The target was an ester cyclase from Actinomycetes, possibly a single domain of it.

Target sequence: MSTQAKHDGTDAEAVLATAERNKELTRRFYAELVTGPNPDLLEEFVAPDAVDETTAGVNGIEDFRGHLAWIAGSAGKVTATVTDAVADGDRVVAFWRIEGTHTGELFGLPPTGKPFSGYSVSTLTFRDGKIVRYAVLPDRLGILQQLGGLG

Starting minibinder sequence: NEELRRQSREALRELRRLYEQLEREERAAAGSDFDRAEAAAVLMFYAGTLDVLADILERPDNETLLRRAIRIGHRFIRILRREIREARRRQ

Folding the sequences together gives this model.
């Protein structure tokens, strides 16, 4: 039996398994790292040279640490949960919910002390089980509406 | 499955149409170089997300994956429509 036939079948199984692994890593990223947030877990999920495209970041994993610090400063302790996701190869599109309390400046709004939830969308690119590219569209409009910031 | 293929084509067509509309509305609403830079970043996010979804929606070889992509596409359609309304309000 030729090596080519075995490699073709193995390649297809590896691609499907990679997509499913990346979806699970995405669920854990929100449930374990963003929830909290727990920045000590960053190196488990994020490659050192990862790019946060949301910020046009050039500081690798440190831009992700800054993102988590921003969450903590705006909302304190949060819960983040993936509500739906689709993966193809190295890429995942995920919808996720964040729950927090408005304890610091958020989207230009001084703290109100109110609880809020937001439904955000992210696109994640993986390499070898680590995030290497990340972009998020936060639920700015939905959160501001809950907090009285849309006037 | 012919119904899934129809839903896939319809979702992708609507996503592309709404993205093009959002691009026009965001550009019309931008009053400064800063506003234009912000609009470009948002549009890059939507374009990248659409690329992932389009790749899946154009390949009908996994019905479970396709059903999920269609569902996610419809959620994204709703987001784009909301963003378009907000861009018009800012004009």
């Amino acid at each position: 039996m030729s090596t080519q036939a075995k490699h073709d079948g193995t390649d297809a199984e590896a691609v499907l398994a990679t997509a499913e692994r990346n979806k699970e890593l995405t669920r854990r990223f929100y449930a374990e790292l963003v929830t909290g947030p727990n920045p000590d877990l960053l190196e488990e999920f994020v490659a050192p040279d990862a790019v946060d495209e949301t910020t046009a970041g050039v500081n690798g994993i440190e831009d992700f640490r800054g993102h988590l610090a921003w969450i903590a400063g705006s909302a304190g302790k949060v819960t983040a949960t993936v509500t739906d996701a689709v993966a193809d190869g190295d890429r995942v599109v995920a919808f996720w919910r964040i729950e927090g309390t408005h304890t610091g400046e958020l989207f230009g709004l001084p703290p109100t002390g109110k609880p809020f939830s937001g439904y955000s969308v992210s696109t994640l690119t993986f390499r070898d089980g680590k995030i290497v590219r990340y972009a998020v569209l936060p639920d700015r409009l939905g959160i501001l509406q809950q907090l009285g910031g849309l006037g | 499955n012919e119904e899934l293929r129809r839903q896939s084509r319809e979702a992708l067509r609507e996503l592309r149409r709404l993205y093009e509309q959002l691009e026009r509305e965001e550009r019309a609403a931008a009053g400064s170089d800063f506003d234009r830079a912000e609009a470009a970043a948002v549009l890059m996010f939507y374009a990248g997300t659409l690329d992932v979804l389009a790749d899946i929606l154009e390949r009908p070889d996994n019905e479970t994956l396709l059903r999920r992509a269609i569902r996610i596409g419809h959620r994204f359609i709703r987001i784009l429509r909301r963003e378009i309304r907000e861009a018009r309000r800012r004009q």

All structures and binding effects described here, however plausible, were computed rather than measured.

## Variant 1: D55->S + I56->M

In helix 2 of the starting design, D55 formed a salt bridge with target R91 while lying near the like-charged target D88, and I56 rested against target V86 and D88. The double variant was predicted to show binding on par with this parent.

S55 made no lasting contact, whereas M56 kept the isoleucine's partners and reached target A87. Losing an attraction and a repulsion together may have left little net change. Neither mutation was retained.

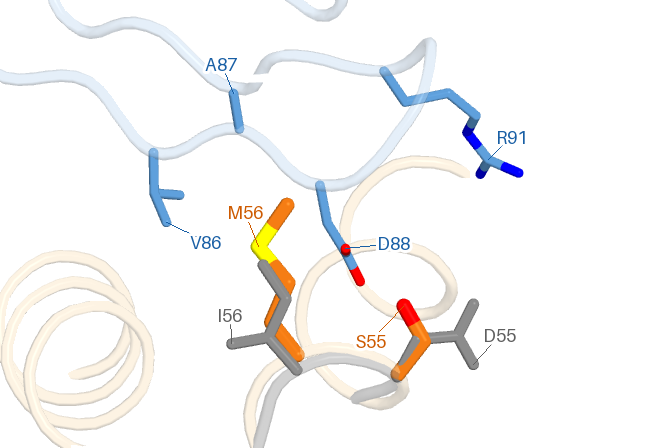
D55->S + I56->M beside target V86, A87, D88 and R91, with old side chains in gray, new ones in orange and target residues in blue. Here and below, any dashes link polar atoms that lie close in one sampled model; the text follows the consensus of the predictions, so the two can differ.

## Variant 2: V52->E + E86->Y

Binder V52, in helix 2, lay against target R91 and V93, and binder E86, in helix 3, against target L141. In the predictions, this form performed far worse than the parent.

No reliable complex was obtained, so new contacts could not be assigned. Burying a carboxylate against target V93 may have been costly despite the nearby arginine, although this variant alone could not separate the mutations. Both were discarded.

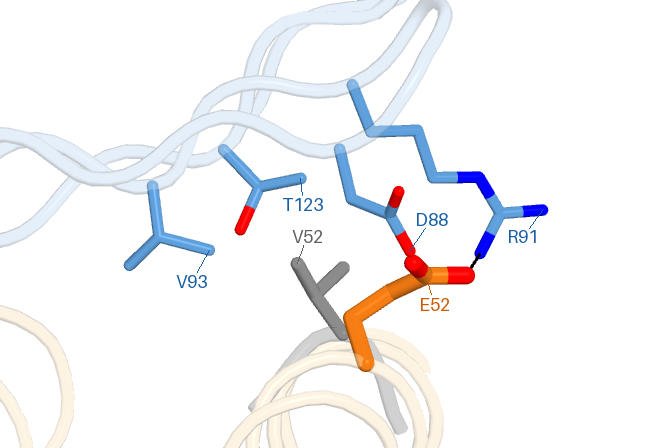
V52->E with target D88, R91, V93 and T123.

## Variant 3: R68->L

R68, in binder helix 3, paired with target D84, contacted A85 and V86, and sat near the positive target residues K23 and R27. The R68->L variant was expected to bind much less tightly than the parent.

The model could not place it on the target with confidence. Leucine removed the charge repulsion but also the salt bridge, and a purely nonpolar side chain probably suited these charged surroundings poorly. The parent was kept.

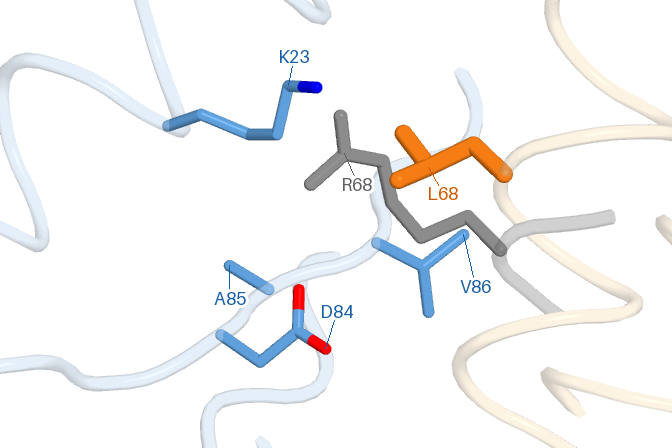
R68->L with target K23, D84, A85 and V86.

## Variant 4: R75->V

R75, also in binder helix 3, lay against the ring of target F95. Where R75->V was made, predicted affinity fell sharply.

The binding mode again became uncertain. Arginine can lay its long chain and flat guanidinium group against an aromatic ring; valine probably lacked the reach, and it is also less favorable in a helix. The mutation was dropped.

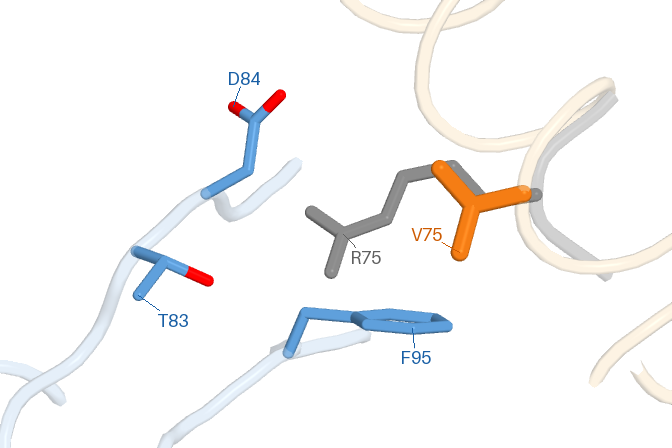
R75->V with target T83, D84 and F95.

## Variant 5: V52->I + E86->Y

Binder V52 contacted target R91 and V93, and binder E86 contacted target L141. Under V52->I + E86->Y, computed affinity moved upward.

I52 kept the valine's contacts and added target T123, while Y86 spanned target L141 and L150. Nearby, binder F45 and T49 settled against T123, although T49 lost its hydrogen bond to it. Better nonpolar coverage plausibly explained the gain, but neither mutation could be credited alone. Because variant 2 also carried Y86, its poor result pointed to the glutamate at position 52. This variant became the parent.

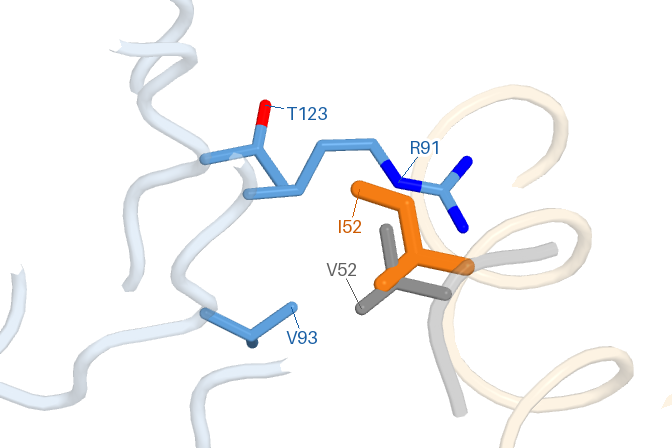
V52->I with target R91, V93 and T123.

## Variant 6: M44->Q

M44, in binder helix 2, only grazed target E53. The M44->Q variant was predicted to show about the same binding as the parent.

Q44 had no persistent partner, and binder R82 lost its contact with target L141 at no evident cost. Position 44 appeared too peripheral for the exchange to matter, and methionine was retained.

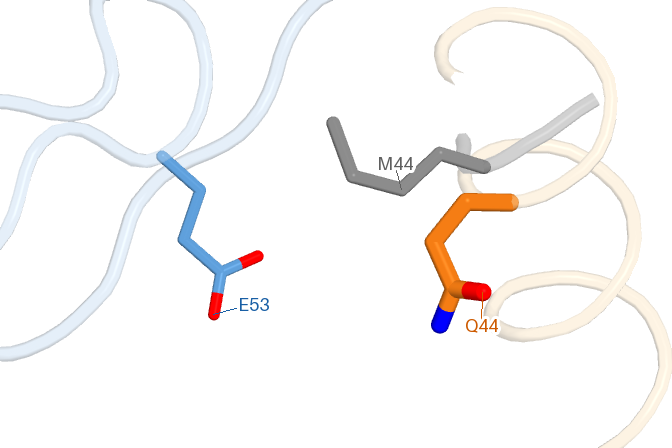
M44->Q with target E53.

## Variant 7: I72->N

I72, in binder helix 3, was seated against target D84, A85, V86 and F95. Against the target, the I72->N form was computed to perform far worse than the parent.

It yielded no dependable binding geometry. The isoleucine had covered a largely nonpolar patch on the target's strands, where a polar amide would probably give up hydrophobic contact and shed water with little compensation. The parent was unchanged.

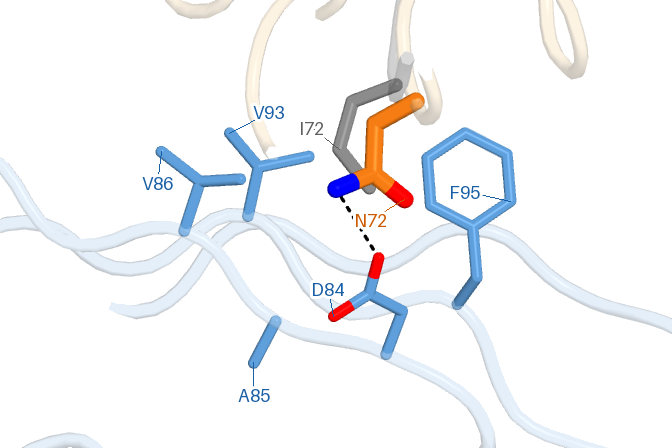
I72->N with target D84, A85, V86, V93 and F95.

## Variant 8: I56->V + E83->I

Binder I56 contacted target V86 and D88. In the parent, E83 of binder helix 3 formed a salt bridge with target R140 and leaned on target L141. The double variant was expected to bind less tightly than the parent.

V56 kept the same partners, but I83 lost the salt bridge and only brushed L141. Binder R68 also lost contact with target V86, and binder D55 came near the like-charged target D88. The losses at position 83 offered a likely explanation, though the smaller valine may have contributed. Neither mutation was kept.

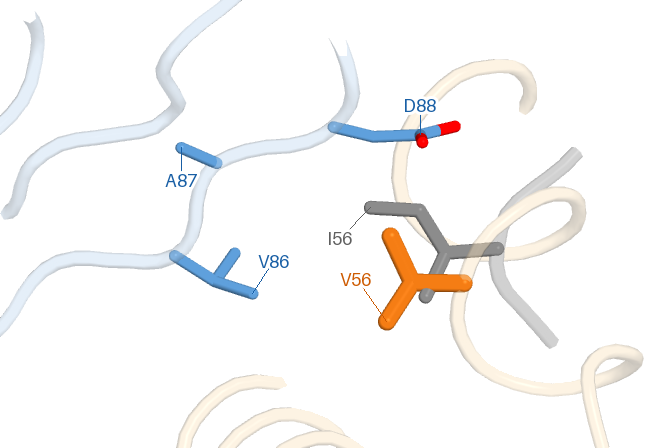
I56->V with target V86, A87 and D88.

## Variant 9: Y86->W + R89->A

Near the end of binder helix 3, Y86 covered target L141 and L150, and R89 made marginal contact with L150. Where both mutations were made, predicted affinity was preserved.

W86 covered the same leucines, and A89 made no stable contact. Either aromatic ring apparently served this patch, and the arginine seemed dispensable. With no gain, the parent stood.

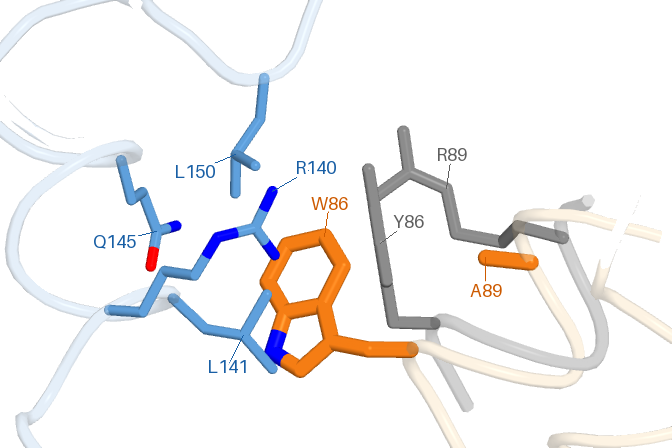
Y86->W + R89->A with target R140, L141, Q145 and L150.

## Variant 10: V42->A + E83->W

V42, in binder helix 2, rested on target L137, while binder E83 engaged target R140 and L141. Under V42->A + E83->W, modelled affinity moved steeply downward.

A42 scarcely reached L137, and W83 contacted L141 without replacing the salt bridge. Binder R82 lost its contact with L141, although binder L65 gained one with target V86. As in variant 8, a nonpolar residue at position 83 accompanied a predicted loss, but thinner coverage of L137 could also have been responsible. Both mutations were discarded.

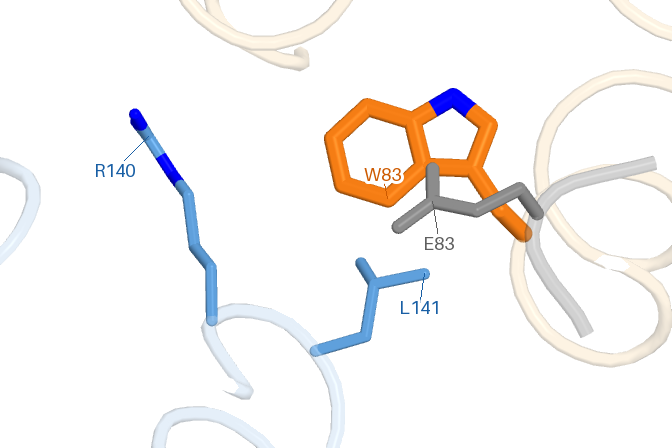
E83->W with target R140 and L141.

## Variant 11: R68->E

In the current parent, binder R68 paired with target E20, lay near the like-charged target K23 and contacted target V86. The R68->E variant was predicted to show stronger binding than the parent.

E68 reversed the arrangement, pairing with K23 and lying near the like-charged E20 while still touching V86. The exchange of partners did not by itself explain the gain. Together with variant 3, it suggested that this site favored a charged side chain over a nonpolar one. This variant became the parent.

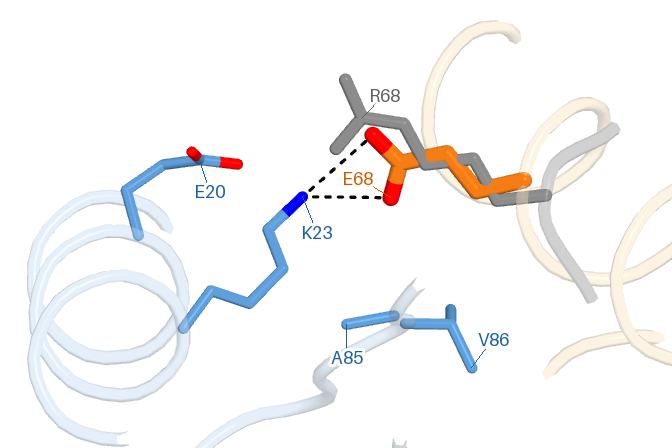
R68->E with target E20, K23, A85 and V86.

## Variant 12: E68->K + F76->L

Binder E68 paired with target K23 and touched V86, and F76, in binder helix 3, lay against target V93, F95 and V121. In the predictions, this form performed on a par with the parent.

K68 kept the V86 contact but placed a positive charge near K23. L76 retained F95 and V121 but not V93, and binder E38 lost contact with target R140. These changes did not account for the neutral result, which suggested that position 68 could accept either charge, unless the leucine offset a loss. The parent was retained.

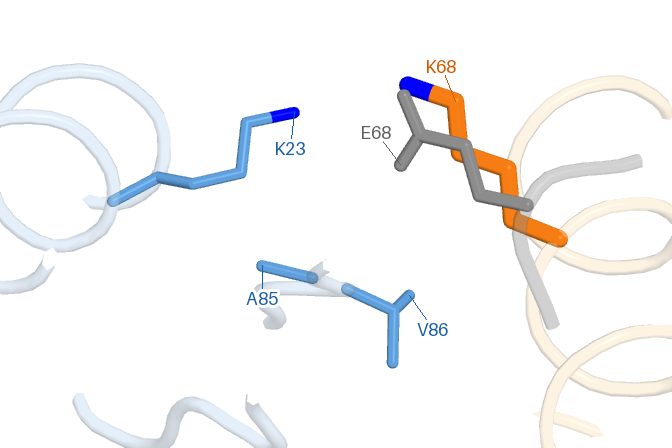
E68->K with target K23, A85 and V86.

## Variant 13: R59->G + E68->M

R59, in the loop after binder helix 2, formed a salt bridge with target D88, and binder E68 formed one with target K23. The double variant was expected to bind less tightly than the parent.

G59 made no lasting contact, M68 kept only target V86, and binder E38 again lost contact with target R140. Removal of the salt bridges was the likely cause, perhaps compounded by a more flexible loop, but the mutations' shares could not be separated. Neither was carried forward.

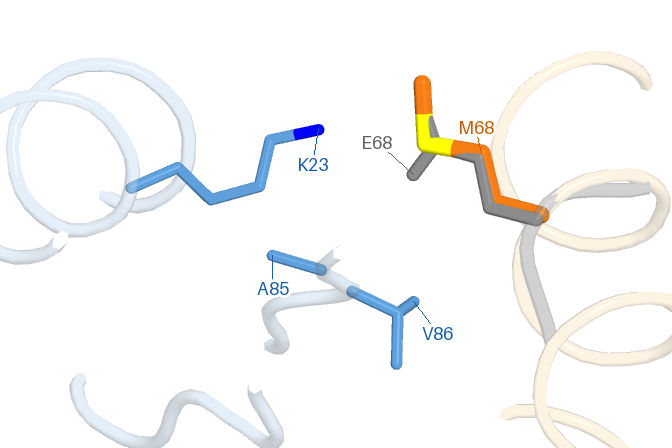
E68->M with target K23, A85 and V86.

## Variant 14: D61->E

D61, in the same binder loop, had no steady partner on the target. Where D61->E was made, computed affinity was essentially unchanged.

E61 likewise stayed clear of the target, as might be expected for a change that conserved charge away from the interface. The parent was kept.

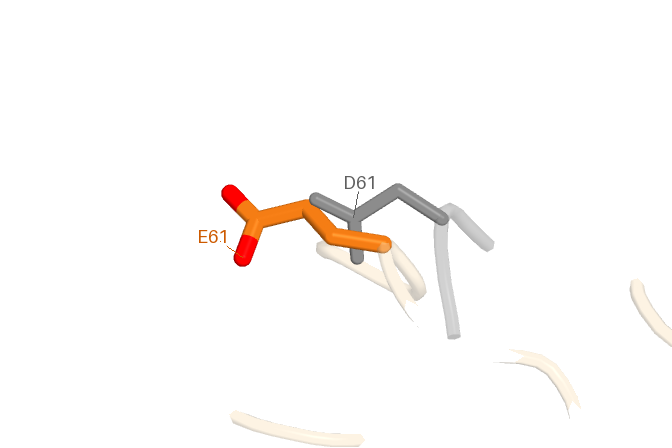
D61->E, with no target residue close enough to be drawn.

## Variant 15: F45->M + D61->E

F45, in binder helix 2, lay across target V121, S122, A135, V136 and L137, whereas binder D61 made no regular contact. Under F45->M + D61->E, predicted affinity moved upward.

M45 kept A135 and L137, gave up the other partners and reached target T54; E61 remained unengaged. Binder F76 gained target L137 and lost V93, and binder E38 lost its interactions with target R140, including a salt bridge. Since D61->E alone had been neutral, the gain most likely came from M45. The flexible methionine may have fitted better than the rigid ring, though the contacts alone did not establish this. Both mutations entered the new parent.

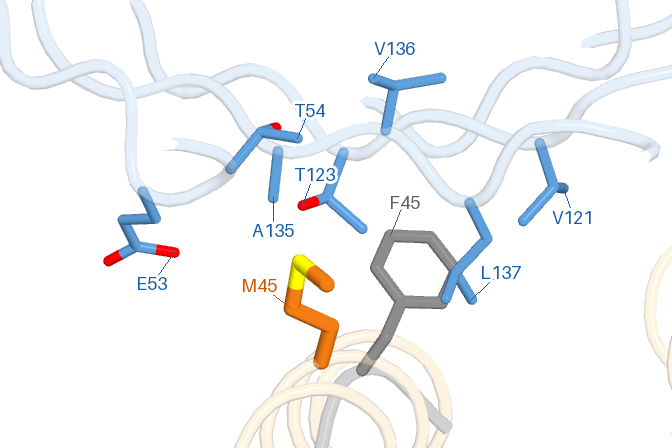
F45->M with target T54, V121, A135, V136 and L137.

## Variant 16: L53->F + R82->E

L53, in binder helix 2, lightly touched target V86 and V93. R82, in helix 3, formed a salt bridge with target D139 and contacted target L141. The double variant was predicted to show far weaker binding than the parent.

F53 made fuller contact with V86 and V93, but E82 lost the salt bridge and only skimmed L141. Binder M45, I56 and R71 also lost their packing against target T54, V86 and D84, respectively. Charge reversal near D139 and crowding by the larger ring were both plausible causes. Neither mutation was retained.

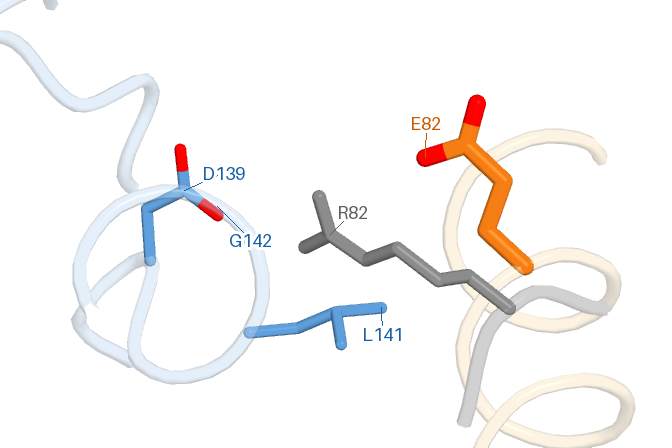
R82->E with target D139, L141 and G142.

## Final design

The best design overall was variant 15, which carried F45->M, V52->I, D61->E, R68->E and E86->Y. Its interface was modelled with confidence, and its predicted binding was far stronger than that of the starting design.

Final sequence: NEELRRQSREALRELRRLYEQLEREERAAAGSDFDRAEAAAVLMMYAGTLDILADILERPENETLLREAIRIGHRFIRILRREIRYARRRQ

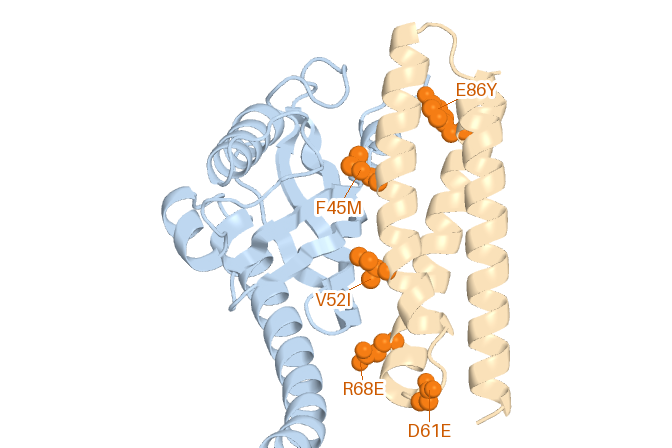
The whole final complex, with the target in pale blue, the binder in pale orange and side chains that differ from the start as orange spheres.

The predictions favored nonpolar coverage of the target's strands by binder helices 2 and 3. This came from I72 over target V86 and F95, I52 against target V93 and T123, and methionine in preference to phenylalanine at position 45, beside target A135 and L137. Target F95 also favored the long arginine at binder position 75, and an aromatic residue at position 86 suited target L141 and L150.

Around these contacts, the predictions favored charged side chains, particularly at binder position 68, where glutamate paired with target K23 and improved on arginine. Evidence from double mutants alone also supported keeping binder R59 for target D88, R82 for target D139, and E83 near target R140 and L141. Binder positions 44, 55, 61 and 89 appeared tolerant. The changes to avoid were polar or charged residues at positions 52 and 72, a short branched residue at 75, nonpolar residues at 68 and, less certainly, nonpolar residues at 83 or charge reversal at 82.